Side-chain replacements in a minibinder against a phage-related protein from the Microgenomates group

Target sequence: MYKIVYYTSPSGKSPIKEFINRSEARLRRKIVRQIDYLEEFGLTVQNRYLRKLSGTPLWESRILGGDNTRIISVAVIEKTVVVLHIFKKKSNKTPPGDIKISLQRYKGLTKYT

Starting binder, 63 residues: MSEFDRFLRAVFAALERRGARPSGETRRQYRFFARDFFEDGYSVKDVADDLALNYKIAQERAQ

Structure prediction before any mutation:
């Protein structure tokens, strides 16, 4: 089992919790289910629904069922997975802005560095 | 047996007909994936096609 941590900004707010709370019930259940998947299996094996973003420590989960929602996460020490970013994708390509946001959040993790 | 459990059983039977026999951890992972498809009303055939492709790719990388 892996520990799941949601990114929290320096101000104490969690954009992850906010995204989940604003999501419609069906999407919210799917996001939580994917997080439960990460708790059980971690970031160890790529598949059609979970892939490593080349040239980064980041992993991308694809929410199944056509919502175009993506979850960016990273493995850190102590068997911990940090959920860094959730966004809706307008194309098949992960937008550079969402990668940049995720990397900035990753670099800001002081507890797991 | 729940409606989802009947659906999942059918998906695994369809996977077997496609030459995919996932076991152990992979089978548990496919249960997570199948739940999302089930909630969205996808057919057994469509889900089995998608998971069989995933299985084939994973097997090729392991060789």
């Amino acid at each position: 089992m892996y520990k799941i941590v949601y990114y929290t900004s320096p101000s104490g707010k969690s954009p992850i919790k906010e995204f989940i709370n604003r999501s419609e019930a069906r999407l919210r259940r799917k996001i939580v289910r994917q997080i439960d998947y990460l708790e059980e299996f971690g970031l160890t094996v790529q598949n059609r629904y979970l892939r490593k973003l080349s040239g980064t420590p980041l992993w991308e989960s694809r929410i199944l069922g056509g919502d175009n929602t993506r979850i960016i996460s990273v493995a850190v020490i102590e068997k911990t997975v940090v959920v860094l970013h959730i966004f809706k994708k307008k194309s098949n390509k992960t937008p550079p802005g969402d990668i940049k946001i995720s990397l900035q959040r990753y670099k800001g993790l002081t507890k797991y560095t | 047996m729940s409606e989802f459990d009947r659906f999942l059983r059918a998906v695994f039977a369809a996977l077997e007909r496609r030459g995919a026999r996932p076991s152990g951890e992979t089978r548990r992972q496919y249960r997570f994936f199948a739940r999302d498809f089930f909630e969205d009303g996808y057919s057994v055939k469509d889900v089995a096609d998608d998971l069989a492709l995933n299985y084939k790719i994973a097997q090729e990388r392991a060789q």

The target site combined a basic helical patch (R26, R29, K30, R33), the acidic D36 and E40, a hydrophobic surface (Y37, F41, V45, Y49, L64) and a loop bearing R48. The binder's second helix lay across most of this site, and its third helix met target R48 and Y49. All structures and binding changes were computed, and none was checked by experiment. Each variant was made from, and compared with, the best design so far, called the parent.

F32Y was a predicted gain for binding. The ring still lay against target R33, D36, Y37 and F41, and the new hydroxyl formed a hydrogen bond to target E40. Adding a polar contact without sacrificing packing probably explained the gain, and Y32 was carried forward.

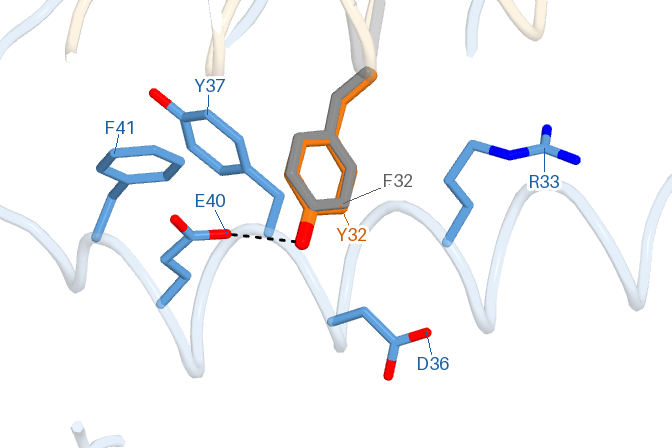
F32Y beside target R33, D36, Y37, E40 and F41, with the old side chain gray, the new one orange and target residues blue. Each close-up shows one of several predicted models, with close polar atoms joined by dashes; a bond that most other predictions lack is treated as absent in the text.

Against the parent, F33L was predicted to give a poorer binder. Phenylalanine had touched target Y37, Y49 and L64, whereas leucine reached only Y49. Binder Q29 also lost its hydrogen bond to target Y37, and binder D36 its contact with target K30, so the cost may have arisen partly at neighboring positions.

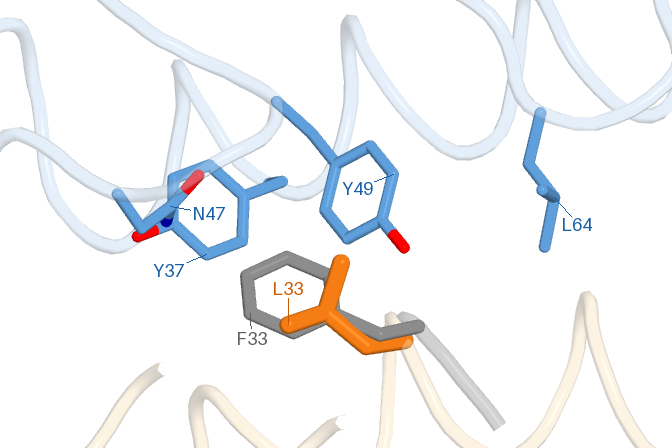
F33L with target Y37, N47, Y49 and L64.

Q29V/F33V/F37W was expected to weaken binding greatly. V29 stayed against target Y37 and F41 but could not hydrogen-bond to Y37, V33 lost contact with that ring, and W37 met target L64 as before. Valine is also a poor helix former, which may have contributed, although no replacement was tested alone.

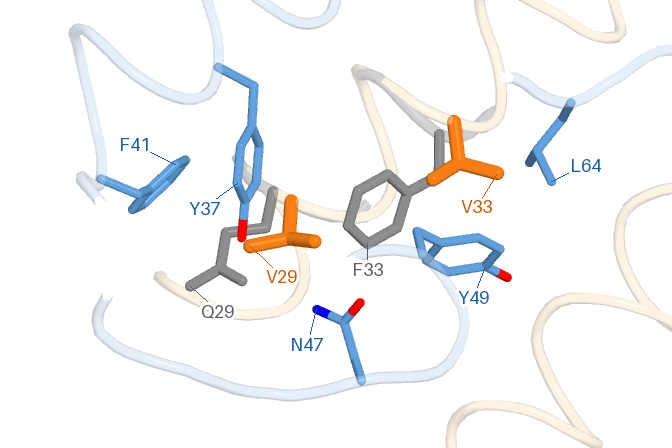
Q29V and F33V with target Y37, F41, Y49 and L64.

E25R/Q29M strengthened modelled binding to the target and gave the next parent. Binder position 25 remained against target F41, while M29 gave up the hydrogen bond to target Y37 but stayed on Y37 and F41. Flexible, nonpolar methionine plausibly suited these rings, though its share could not be separated from that of arginine.

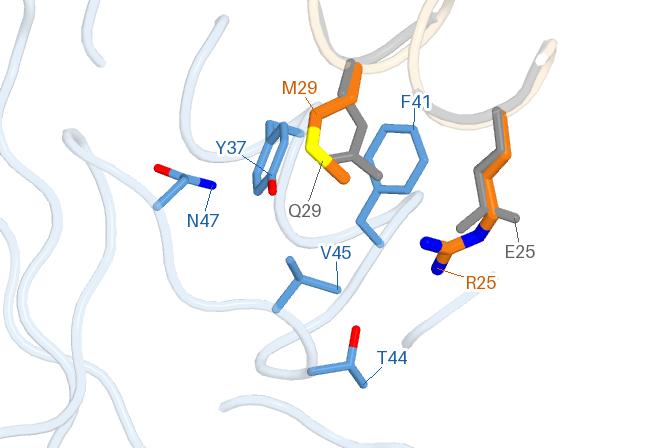
E25R and Q29M with target Y37, F41, T44 and V45.

With M29R/Y32R, the prediction was that binding would be severely compromised. The binder could no longer be placed reliably on the target. M29 and Y32 had both covered target Y37 and F41, and arginines probably fitted that surface badly while bringing positive charge near target R33.

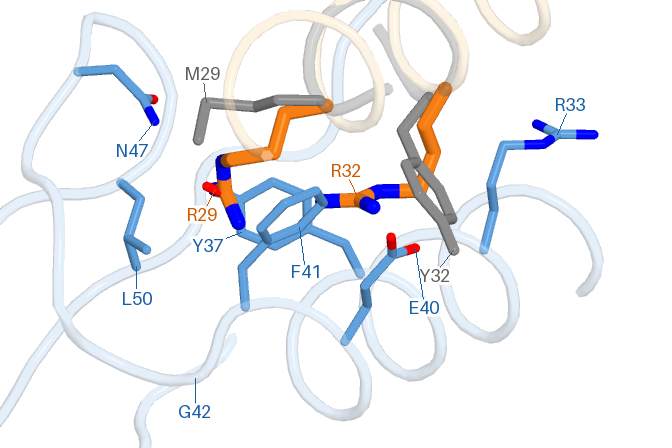
M29R and Y32R laid onto the parent's pose, with target R33, Y37, E40 and F41.

R25E/M29W was a large predicted loss for binding. E25 still touched target F41, and W29 added target N47 and Y49 to the contacts of methionine. The contacts did not explain the loss, and a wider footprint was evidently no guarantee of improvement.

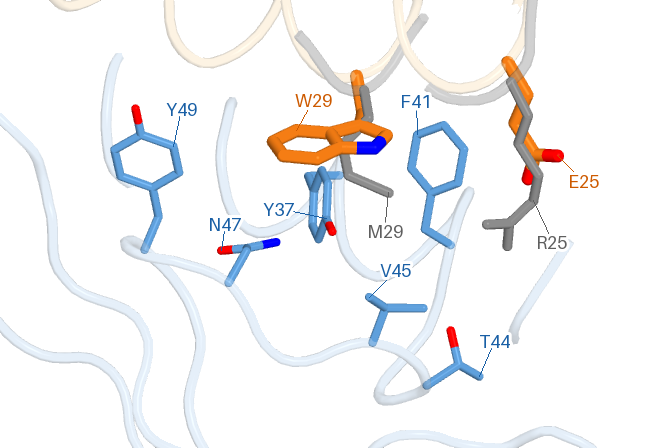
R25E and M29W with target Y37, F41, N47 and Y49.

Relative to the parent, R35Q/D40S/D50W was predicted to make a far poorer binder, and no dependable pose emerged. It removed the like-charge pairing of binder R35 with target R33, but also two acids: D40, which had bridged to target R26 and K30, and D50, which had bonded to target R48 and Y49. Losing these, or adding the bulk of tryptophan, probably outweighed any relief.

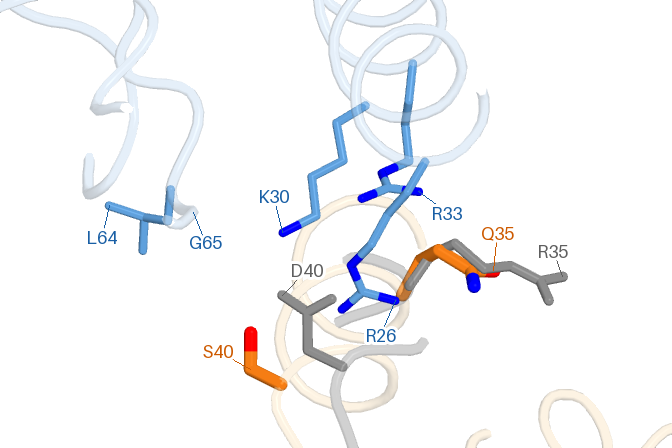
R35Q and D40S with target R26, K30 and R33.

M29Q/Y32F was expected to weaken binding sharply. Q29 recovered its hydrogen bond to target Y37, and binder R25 gained one to the backbone of target F41, but F32 could not bond to target E40. Because R25 was retained, the result suggested that M29, Y32 or both underlay much of the parent's advantage.

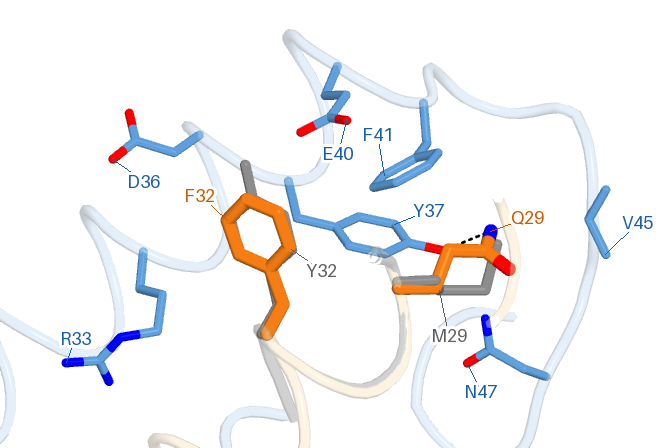
M29Q and Y32F with target R33, Y37, E40 and F41.

I57A left computed binding about as it was, and the parent was kept. Isoleucine, in the third helix, had only grazed target R48, and alanine made no lasting contact, consistent with a peripheral position.

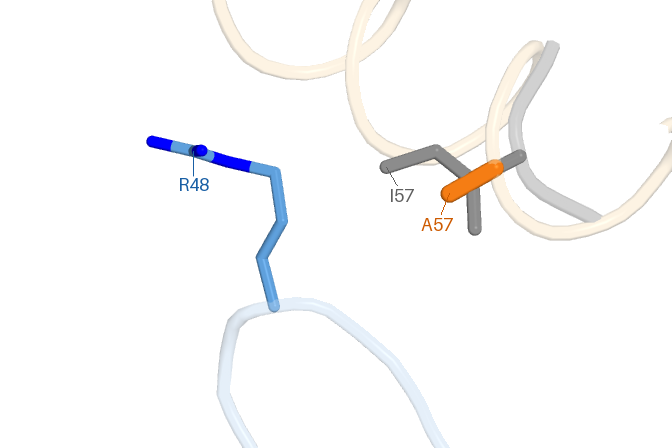
I57A with target R48.

With F33P/D50E, modelling indicated that binding would be improved, and both replacements were carried forward. P33 kept target Y49 but lost Y37, N47 and L64, and binder D36 also parted from target L64. E50 preserved the salt bridge to target R48 and the hydrogen bond to Y49. The longer acid may have reached them more comfortably, but the contacts did not account for the gain, particularly as proline usually strains a helix.

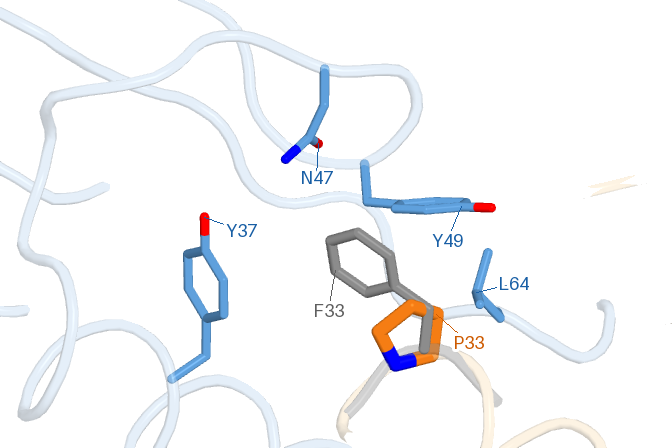
F33P with target Y37, N47, Y49 and L64.

R28E/E39K/L53E was a heavy loss for predicted binding, leaving the binder's placement uncertain. R28 had formed a salt bridge with target E40, and E39 with target R29 and R33, so both reversals probably turned attraction into repulsion. The effect of changing L53, which had rested on target R48, could not be separated.

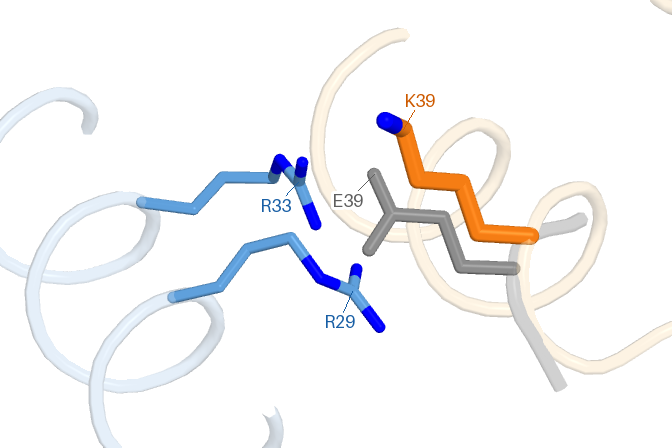
E39K with target R29 and R33.

Compared with the parent, R25E/M29Y/Y32F was predicted to yield a much poorer binder, with no trustworthy bound arrangement. All three parent residues had touched target F41. Removing the hydroxyl that bonded to target E40, and putting a rigid ring where methionine had fitted against target Y37, F41 and V45, may both have hurt.

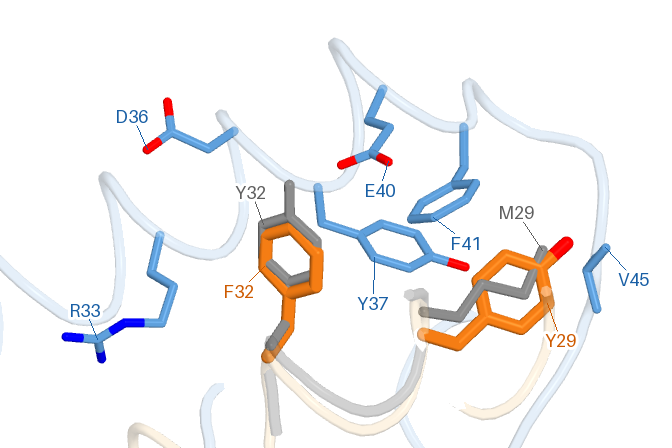
M29Y and Y32F with target Y37, E40, F41 and V45.

T26E/Y42W/I57A was expected to improve binding and became the parent. Binder positions 26 and 42 had no persistent target contact before or after, and A57 gave up a marginal one with target R48. Binder F37 newly reached target Y49, suggesting an indirect adjustment. Since I57A alone had been about neutral earlier, T26E, Y42W or the combination was the likelier cause.

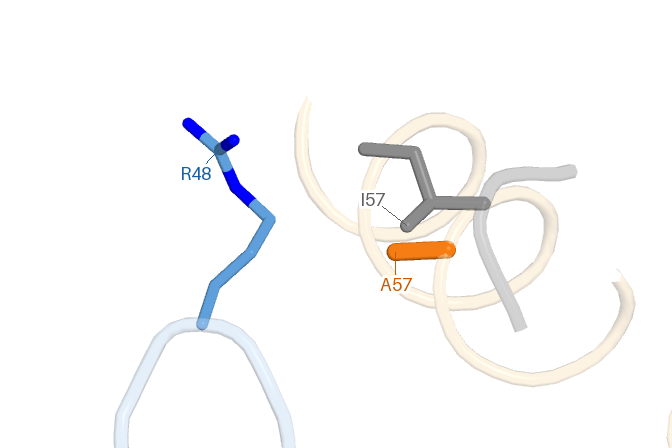
I57A beside target R48.

R25E/M29R/L53F weakened modelled binding to the target. R29 kept the contacts of methionine and added a hydrogen bond to target Y37, and F53 stayed on target R48. However, E25 only brushed target F41, and binder N54 lost its hydrogen bond to the R48 backbone. Loosening at these two places may have outweighed the new bond.

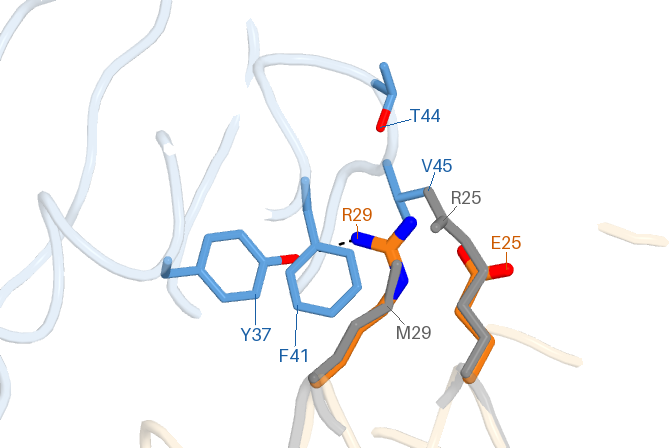
R25E and M29R with target Y37, F41, T44 and V45.

With Y32N/E50I, binding would probably be badly compromised, according to a prediction that found no convincing pose. Asparagine was presumably too small to replace the ring lying across target R33, D36, Y37 and F41, and isoleucine could not reproduce the polar bonds of E50 to target R48 and Y49.

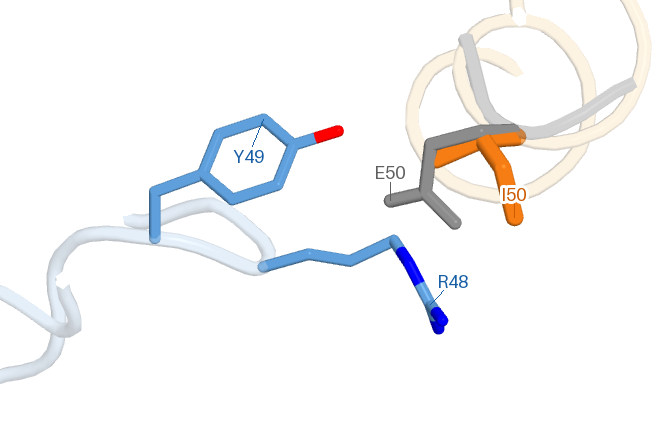
E50I laid onto the parent's pose, with target R48 and Y49.

Y32K/N54Q was a large computed loss for binding, again without a reliable pose. Lysine removed the aromatic ring and the hydroxyl bonded to target E40, and may have been repelled by target R33. The longer glutamine may also have disturbed the hydrogen bond from binder position 54 to the backbone of target R48.

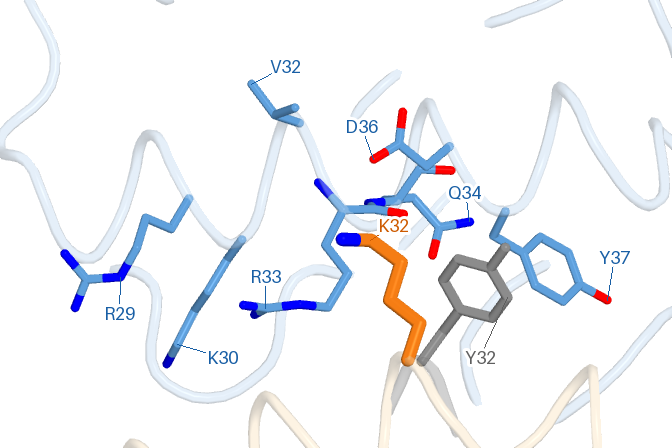
Y32K laid onto the parent's pose, with target R33, D36 and Y37.

The best design carried E25R/T26E/Q29M/F32Y/F33P/Y42W/D50E/I57A. It was predicted to bind far better than the starting design, and its interface was modelled with confidence.

Final sequence: MSEFDRFLRAVFAALERRGARPSGRERRMYRYPARDFFEDGWSVKDVADELALNYKAAQERAQ

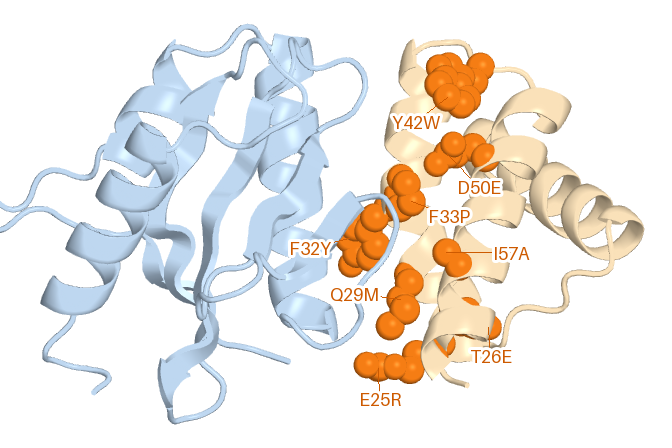
The final complex, with the target pale blue, the binder pale orange and side chains that differ from the start as orange spheres.

Overall, the predictions favored a binder that covered target Y37 and F41 with tyrosine at position 32, whose hydroxyl also reached target E40, and with flexible, nonpolar methionine at 29, accompanied by arginine at 25. Of these, only the tyrosine's benefit was shown in isolation. Around this center they favored complementary charge: binder R28 opposite target E40, acids at binder 36, 39 and 40 facing the basic patch, and an acid at 50 engaging target R48 and Y49, supported by binder L53 and N54. Binder P33 and F37 covered target Y49, although proline was tested only alongside E50, and leucine at 33 was unfavorable.

The changes to avoid, judged mostly from combined replacements, were basic or small side chains at binder position 32, valine, arginine or aromatic rings at 29, and removal or reversal of the charges that formed salt bridges with the target.